# Reading an antibody interface with an ASCH domain-containing protein

The antibody Fv studied here covered a surface made mostly of loops on its target, an ASCH domain-containing protein. The site included the N-terminal segment, acidic and basic patches, and a loop bearing two tyrosines.

Target sequence: MKNLPKMGFHESVVPQVFDGKISTWRLRDHNFKNGDIVAFENSQTEEIFGFGEMTNVTTTTVGQIDLKDKSHYKTYKTRQELIDAFKRHYPAYEITEDTPVFAYTYKFKKEL

Starting antibody: VH: EVQLVQSGAEVKKPGESLKISCKGSGYTSTFYYISWVRQMPGKGLEWMGFIYTHNGETNYAPSFQGQVTISADKSISTAYLQWSSLKASDTAMYYCARLRDKSDLLVMTSWGQGTLVTVSS VL: DIQMTQSPSSLSASVGDRVTITCRASQSIQRALAWYQQKPGKAPKLLIYAASTLHSGVPSRFSGSGSGTDFTLTISSLQPEDFATYYCQQSLSYPYTFGQGTKVEIK

Backbone model:
Amino acid sequence: MKNLPKMGFHESVVPQVFDGKISTWRLRDHNFKNGDIVAFENSQTEEIFGFGEMTNVTTTTVGQIDLKDKSHYKTYKTRQELIDAFKRHYPAYEITEDTPVFAYTYKFKKEL
Amino acid sequence: EVQLVQSGAEVKKPGESLKISCKGSGYTSTFYYISWVRQMPGKGLEWMGFIYTHNGETNYAPSFQGQVTISADKSISTAYLQWSSLKASDTAMYYCARLRDKSDLLVMTSWGQGTLVTVSS
Amino acid sequence: DIQMTQSPSSLSASVGDRVTITCRASQSIQRALAWYQQKPGKAPKLLIYAASTLHSGVPSRFSGSGSGTDFTLTISSLQPEDFATYYCQQSLSYPYTFGQGTKVEIK
Repeated sequence: MKNLPKMGFHESVVPQVFDGKISTWRLRDHNFKNGDIVAFENSQTEEIFGFGEMTNVTTTTVGQIDLKDKSHYKTYKTRQELIDAFKRHYPAYEITEDTPVFAYTYKFKKEL
Repeated sequence: EVQLVQSGAEVKKPGESLKISCKGSGYTSTFYYISWVRQMPGKGLEWMGFIYTHNGETNYAPSFQGQVTISADKSISTAYLQWSSLKASDTAMYYCARLRDKSDLLVMTSWGQGTLVTVSS
Repeated sequence: DIQMTQSPSSLSASVGDRVTITCRASQSIQRALAWYQQKPGKAPKLLIYAASTLHSGVPSRFSGSGSGTDFTLTISSLQPEDFATYYCQQSLSYPYTFGQGTKVEIK
């Protein structure tokens, strides 16, 4: 699928997708809609490792994210831990509790 | 990394139409955003706009809105920049660049070699 | 539109010099700033994104700093291949405007 939209995952996160991560939090609007098929890319190798069908697209803020949301796979003990993780993943952005977040939920498939 | 190869130099007269191309090679499945950049002789870089190859949506810098058309043909991994009626002021080098998502920031990581367009009145 | 202003417009330097180029945005762009190098007759090439992150393959003598509206590109020890024109670009929101460029010439 040469022209599918793509979504990048850090190489350390890729195993989480195979182990049950079904949501991702982003700071830029990727313009996905429910039902979109998105190719999932390892951001370091550029390898397509699978595909996600978007099942829910919502917005929230860093302050309103549920720290224990298991759909995200990685959970956090404190809001500051979450903020620090966002800063590591998104170094160009100023991160506060009011920072908007695009939450994408998907069904993962290795192959279409 | 994806290589972008642009069509050859063009010499045109005012009022003529023109369509130049930017073809991706290698792993062209990464063809998500393509941007066009103008550089007039002896001048700096000007961002013209981009196209989302996923759905064909375009975004133009205000000064280029209505002046050019950005398009793509996904089946051959090619983006285009098009004028319906060239002006002498369109004389410039035109670059295409692949925008990559780097930590939710769109960055021009790969550039085509440029297409020189000369429009003489 | 966000205006990007570089300073200086040009400079002369010798191999081995520490070179500093500045870029100012007309409003906060957080750290969403990229730096590009362009040699005559060549396409630009990405050096730095997110204000301070080196792109893959870029020598460590290049560094970037700043946030908000004021940014700096530094070349710690200028090499012969570094004589070029440098552009900043904001990448927070379109239109993704460039600075006017800074030409670094051999003294």

All structures and binding outcomes below came from prediction, and none was measured. Numbering is sequential along each chain rather than following an antibody scheme. Each replacement was compared with the parent sequence, meaning the best design up to that round, and was carried forward only if it improved on it.

## 1. Heavy-chain Tyr33→Phe

Heavy-chain Tyr33, in CDR-H1, grazed target Arg28. With phenylalanine, predicted affinity was essentially unchanged. The ring still grazed Arg28, although heavy-chain Ser103 lost its packing against target Tyr90. The hydroxyl appeared dispensable.

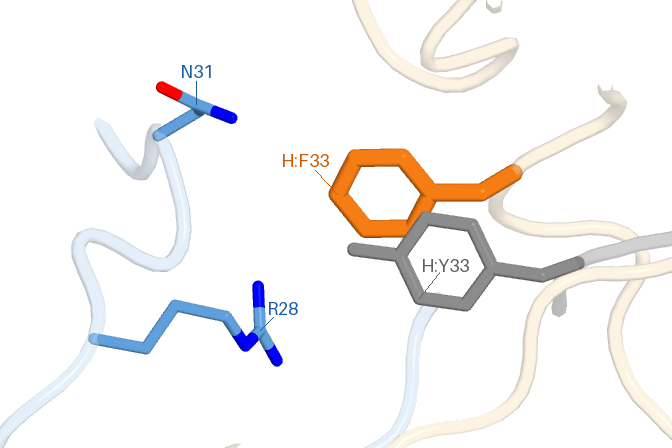
Heavy-chain Tyr33→Phe, with the old side chain in gray, the new one in orange, and target Arg28 and Asn31 in blue. Here and below, any dashes link polar atoms that lie close in one sampled model; the description keeps to bonds found in a majority of the models.

## 2. Heavy-chain Asp101→Tyr

In CDR-H3, Asp101 formed a salt bridge with target Arg28. Tyrosine was predicted to destabilize the complex severely, and no reliable binding pose emerged. A bulky, neutral ring probably could not stand in for a carboxylate paired with arginine.

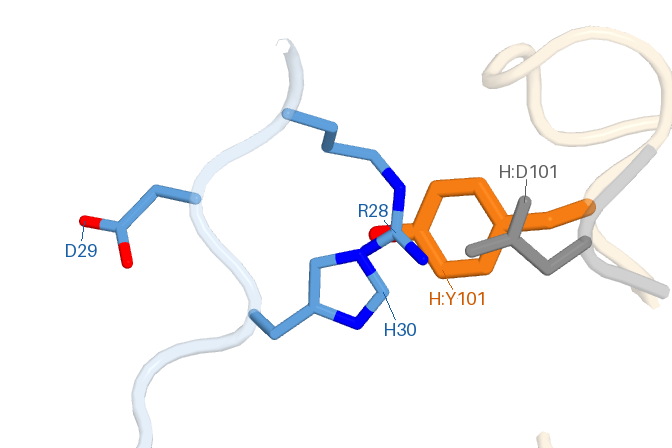
Heavy-chain Asp101→Tyr beside target Arg28, Asp29 and His30.

## 3. Light-chain Arg31→Tyr

Arg31 of CDR-L1 hydrogen-bonded to the backbone of target Pro91 and Tyr93. It also rested on target Ala92, their backbones sharing a hydrogen bond. Predicted affinity fell sharply with tyrosine, leaving the antibody's placement uncertain. This target loop may suit a flexible, positive side chain better than a rigid ring.

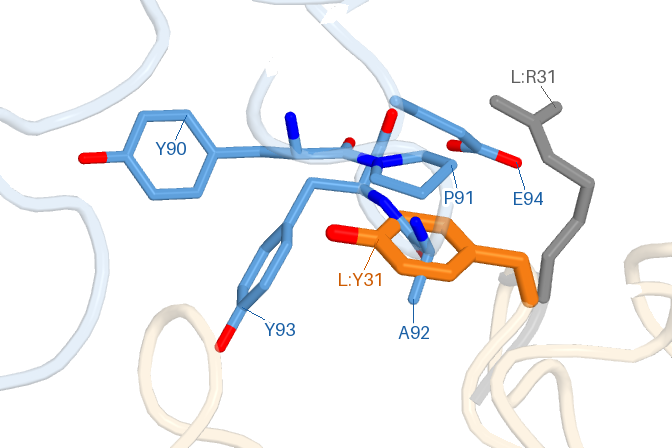
Light-chain Arg31→Tyr along the target loop from Tyr90 to Glu94.

## 4. Heavy-chain Leu106→Gln

Leu106 in CDR-H3 lay against target Arg28. The glutamine variant was predicted to bind far more weakly and had no dependable docked structure. Although charged, arginine offers a hydrocarbon stem for packing, which a polar amide may have covered poorly.

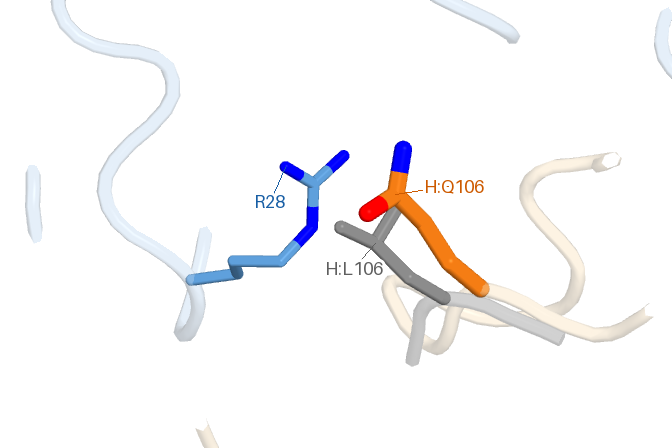
Heavy-chain Leu106→Gln next to target Arg28.

## 5. Heavy-chain Asp104→Leu

Asp104 of CDR-H3 nestled among target Arg26, Arg28, Tyr90 and Tyr93. It hydrogen-bonded to target His30 and the backbone of Leu27 and Arg28, while its own backbone bonded to Tyr93.

Leucine was predicted to destabilize the complex greatly, and no trustworthy pose remained. Its branched shape resembles aspartate's, but its side chain cannot form hydrogen bonds, which probably left the pocket's polar groups unsatisfied.

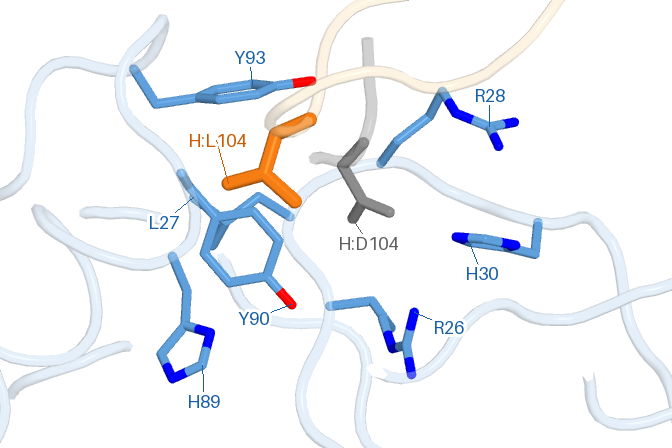
Heavy-chain Asp104→Leu among target Arg26, Leu27, Arg28, His30, Tyr90 and Tyr93.

## 6. Heavy-chain His54→Asp

His54, in CDR-H2, leaned on target Pro5. Predicted affinity held steady with aspartate, which touched the same proline. This contact apparently did not require a ring.

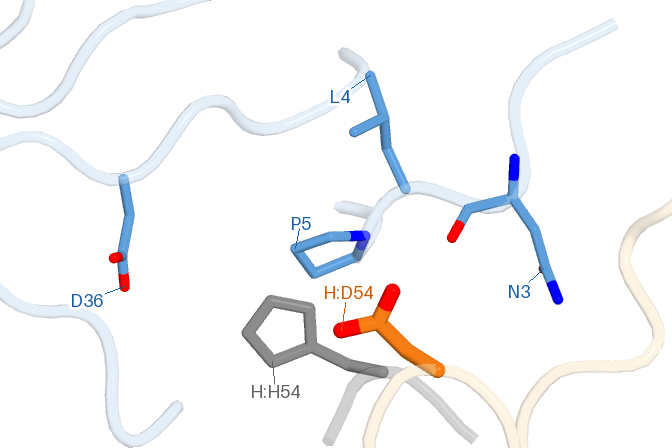
Heavy-chain His54→Asp near target Asn3, Leu4, Pro5 and Asp36.

## 7. Heavy-chain Leu106→Ile

This round put an isomer in place of the leucine that touched target Arg28. The variant was predicted to bind more weakly, and its pose was unresolved. The penalty was smaller than with glutamine, suggesting that nonpolar character helped but leucine's shape mattered too.

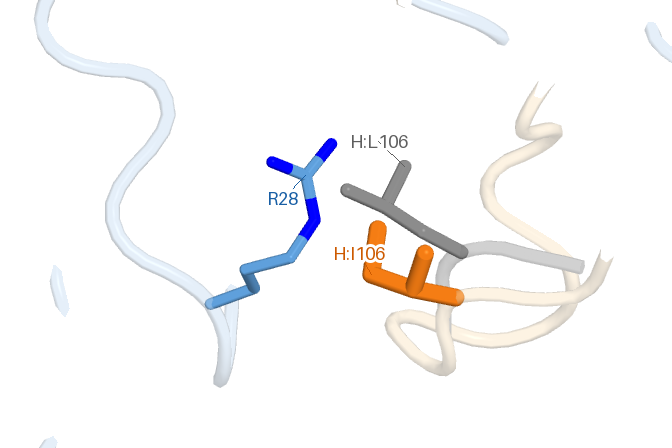
Heavy-chain Leu106→Ile beside target Arg28.

## 8. Heavy-chain Asp104→Trp

Tryptophan replaced the aspartate bonded to target His30 and the backbone of Leu27 and Arg28. Predicted affinity fell steeply, with no convincing arrangement of the complex. The indole was probably too large, and it could not accept hydrogen bonds as a carboxylate does.

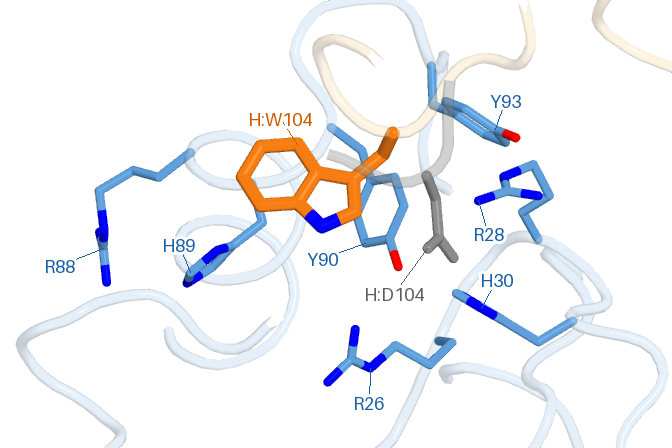
Heavy-chain Asp104→Trp with target Arg26, Arg28, His30, Tyr90 and Tyr93.

## 9. Heavy-chain Phe31→Thr

Phe31 in CDR-H1 made no consistent contact with the target. Threonine was predicted to stabilize the complex, and this variant became the parent sequence.

Thr31 packed against target Leu4, Pro5 and Lys6. It hydrogen-bonded to target Asn3 and the Leu4 backbone, and through its own backbone to Lys6. The smaller, β-branched side chain probably let CDR-H1 settle against the target's N-terminal segment.

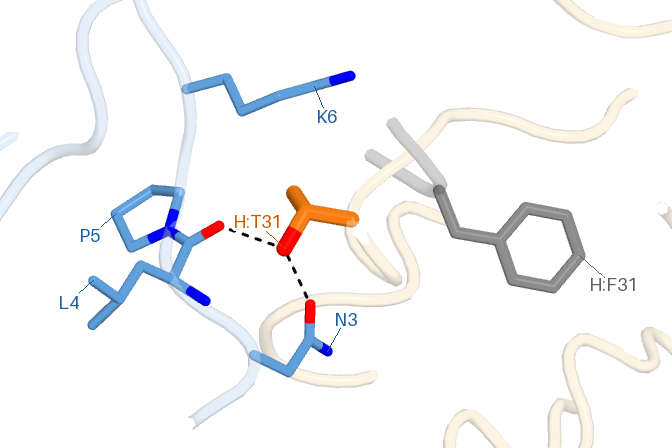
Heavy-chain Phe31→Thr alongside target Asn3, Leu4, Pro5 and Lys6.

## 10. Heavy-chain Lys102→Leu

Lys102 sat in CDR-H3 without a lasting partner on the target. Predicted affinity rose with leucine, which joined Thr31 in the parent sequence. Leucine found no steady partner either, so direct contacts did not explain the gain.

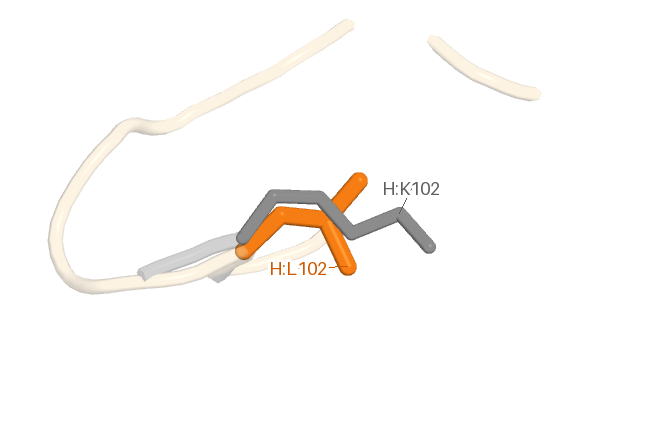
Heavy-chain Lys102→Leu, with no target residue close enough to be drawn.

## 11. Heavy-chain Leu105→Phe

Leu105 of CDR-H3 pressed against target Ala92. With phenylalanine, the antibody was predicted to bind much more weakly. The ring still touched Ala92, so the contacts left the loss unexplained, though the added bulk may have fitted poorly.

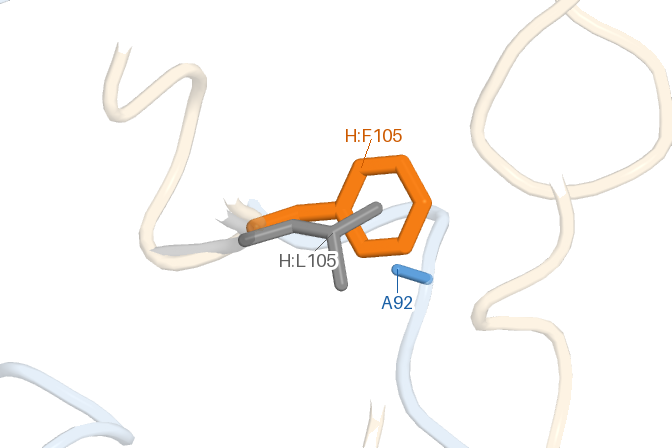
Heavy-chain Leu105→Phe next to target Ala92.

## 12. Light-chain Ala32→Lys

Ala32 in CDR-L1 only just reached target Ala92. The lysine variant was predicted to bind more tightly and became the parent sequence.

Lys32 packed against target Ala92 and Tyr93, suggesting that its longer reach helped. Elsewhere, heavy-chain Arg100 regained a salt bridge to target Glu41 seen in the starting design. Heavy-chain Asp104 stopped packing against target Arg26, as did light-chain Gln30 against target Tyr93, and light-chain Ser67 lost a hydrogen bond to target Glu94. The gain may therefore have reflected a wider adjustment of the interface.

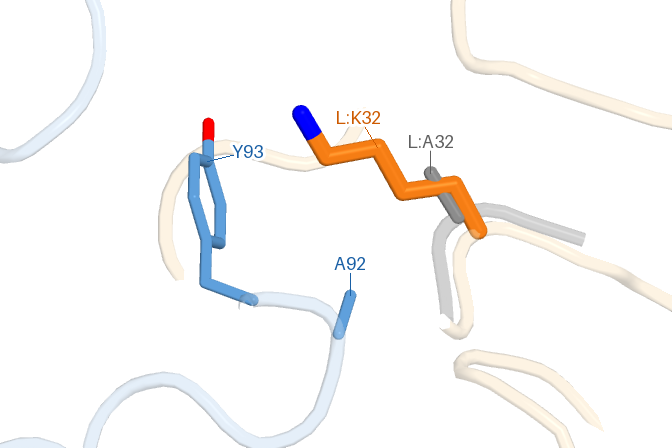
Light-chain Ala32→Lys beside target Ala92 and Tyr93.

## 13. Heavy-chain Thr31→Ile

In the parent sequence, Thr31 hydrogen-bonded to target Asn3, Leu4 and Lys6 and packed against Leu4 and Lys6. Isoleucine left predicted affinity about level, so threonine stayed.

Ile31 lay against target Asn3, Leu4 and Pro5 without those hydrogen bonds. Heavy-chain His54 also lost its bonds to Asn3 and its packing against Leu4. Since both side chains served, a compact β-branched shape probably mattered more than the hydroxyl.

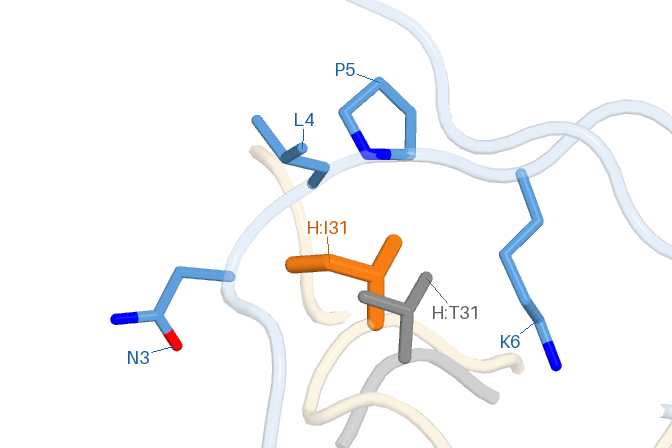
Heavy-chain Thr31→Ile near target Asn3, Leu4, Pro5 and Lys6.

## 14. Heavy-chain Asp104→Tyr

Asp104 still held its hydrogen bonds while sitting between target Arg28, Tyr90 and Tyr93. Tyrosine was predicted to destabilize the complex strongly, and the antibody could not be placed with confidence. Its hydroxyl, carried on a large ring, probably could not reproduce the carboxylate's geometry.

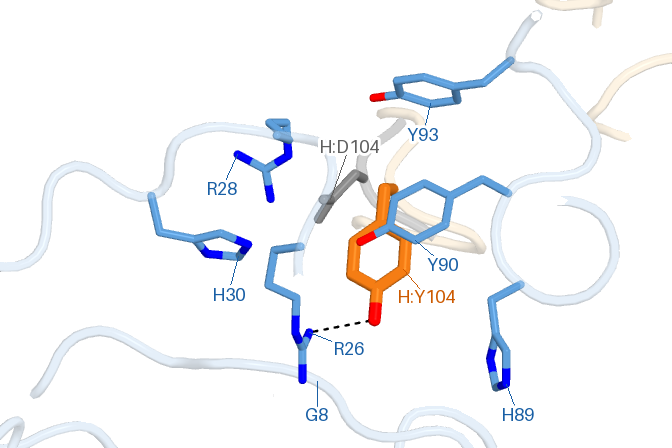
Heavy-chain Asp104→Tyr among target Arg26, Arg28, His30, Tyr90 and Tyr93.

## 15. Light-chain Arg31→Lys

Arg31 continued to bond to the target backbone from Pro91 to Tyr93. Lysine made little difference to predicted affinity, and arginine was retained.

Lys31 kept the packing and backbone bond with target Ala92 but lacked the side-chain hydrogen bonds, while light-chain Ser67 recovered its bond to target Glu94. Set beside the tyrosine result, this suggested that flexibility and positive charge counted for more than arginine's particular bonds.

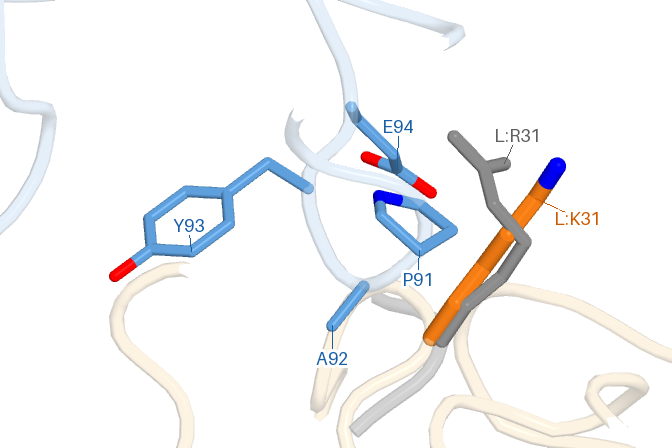
Light-chain Arg31→Lys along target Pro91, Ala92, Tyr93 and Glu94.

## 16. Heavy-chain Tyr52→Glu

Tyr52 of CDR-H2 brushed target Pro5 and Lys6. The glutamate variant was predicted to bind about as tightly and was not kept. Glu52 had no persistent target contact, and heavy-chain His54 lost a hydrogen bond to the backbone of target Asn3. The position seemed peripheral.

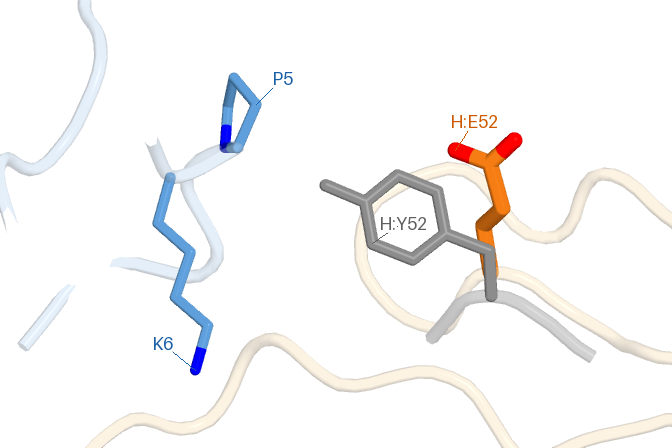
Heavy-chain Tyr52→Glu near target Pro5 and Lys6.

## 17. Heavy-chain Asp104→Gln

This replacement substituted a longer, neutral amide for the carboxylate bonded to target Leu27, Arg28 and His30. Predicted affinity fell, though less than with leucine, tryptophan or tyrosine.

Gln104 preserved the hydrogen bonds and packing and also touched target Arg26. Those bonds probably softened the loss. The remaining penalty may have come from extra length or from removing a negative charge near the target's arginines.

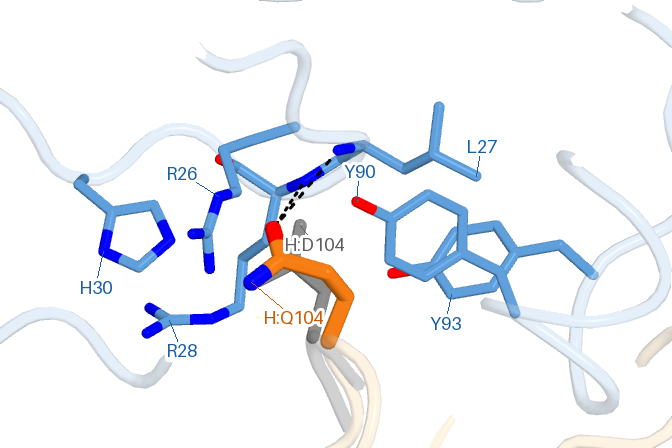
Heavy-chain Asp104→Gln with target Arg26, Leu27, Arg28, His30, Tyr90 and Tyr93.

## The resulting design and what the target favored

The best design combined heavy-chain Phe31→Thr + heavy-chain Lys102→Leu + light-chain Ala32→Lys. It was predicted to bind far more tightly than the starting antibody, with a confidently modelled interface.

Final antibody: VH: EVQLVQSGAEVKKPGESLKISCKGSGYTSTTYYISWVRQMPGKGLEWMGFIYTHNGETNYAPSFQGQVTISADKSISTAYLQWSSLKASDTAMYYCARLRDLSDLLVMTSWGQGTLVTVSS VL: DIQMTQSPSSLSASVGDRVTITCRASQSIQRKLAWYQQKPGKAPKLLIYAASTLHSGVPSRFSGSGSGTDFTLTISSLQPEDFATYYCQQSLSYPYTFGQGTKVEIK

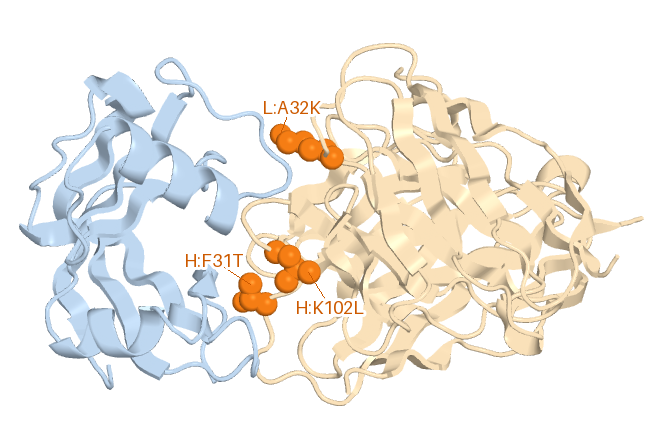
The final complex, with the target in pale blue, the antibody in pale orange and the replaced side chains as orange spheres.

The predictions favored an interface centered on CDR-H3. Heavy-chain Asp104 supplied a short, acidic hydrogen-bond acceptor beside target Arg28 and His30, and heavy-chain Asp101 paired with Arg28. Leucine was preferred at heavy-chain 102, 105 and 106, although only Leu105 steadily touched the target in the final model. Heavy-chain Arg98 and Arg100 engaged the acidic patch of target Glu41 and Glu46, but were never varied.

On the flanks, the predictions favored a compact β-branched residue at heavy-chain 31 against the target's N-terminal segment, and long, flexible, basic residues at light-chain 31 and 32 near target Ala92. Heavy-chain 33, 52 and 54 each tolerated the replacement tried, without gain. The models argued against removing either of these CDR-H3 aspartates, changing the shape or polarity of heavy-chain Leu106, and placing aromatic rings at heavy-chain 101, 104 and 105 or light-chain 31.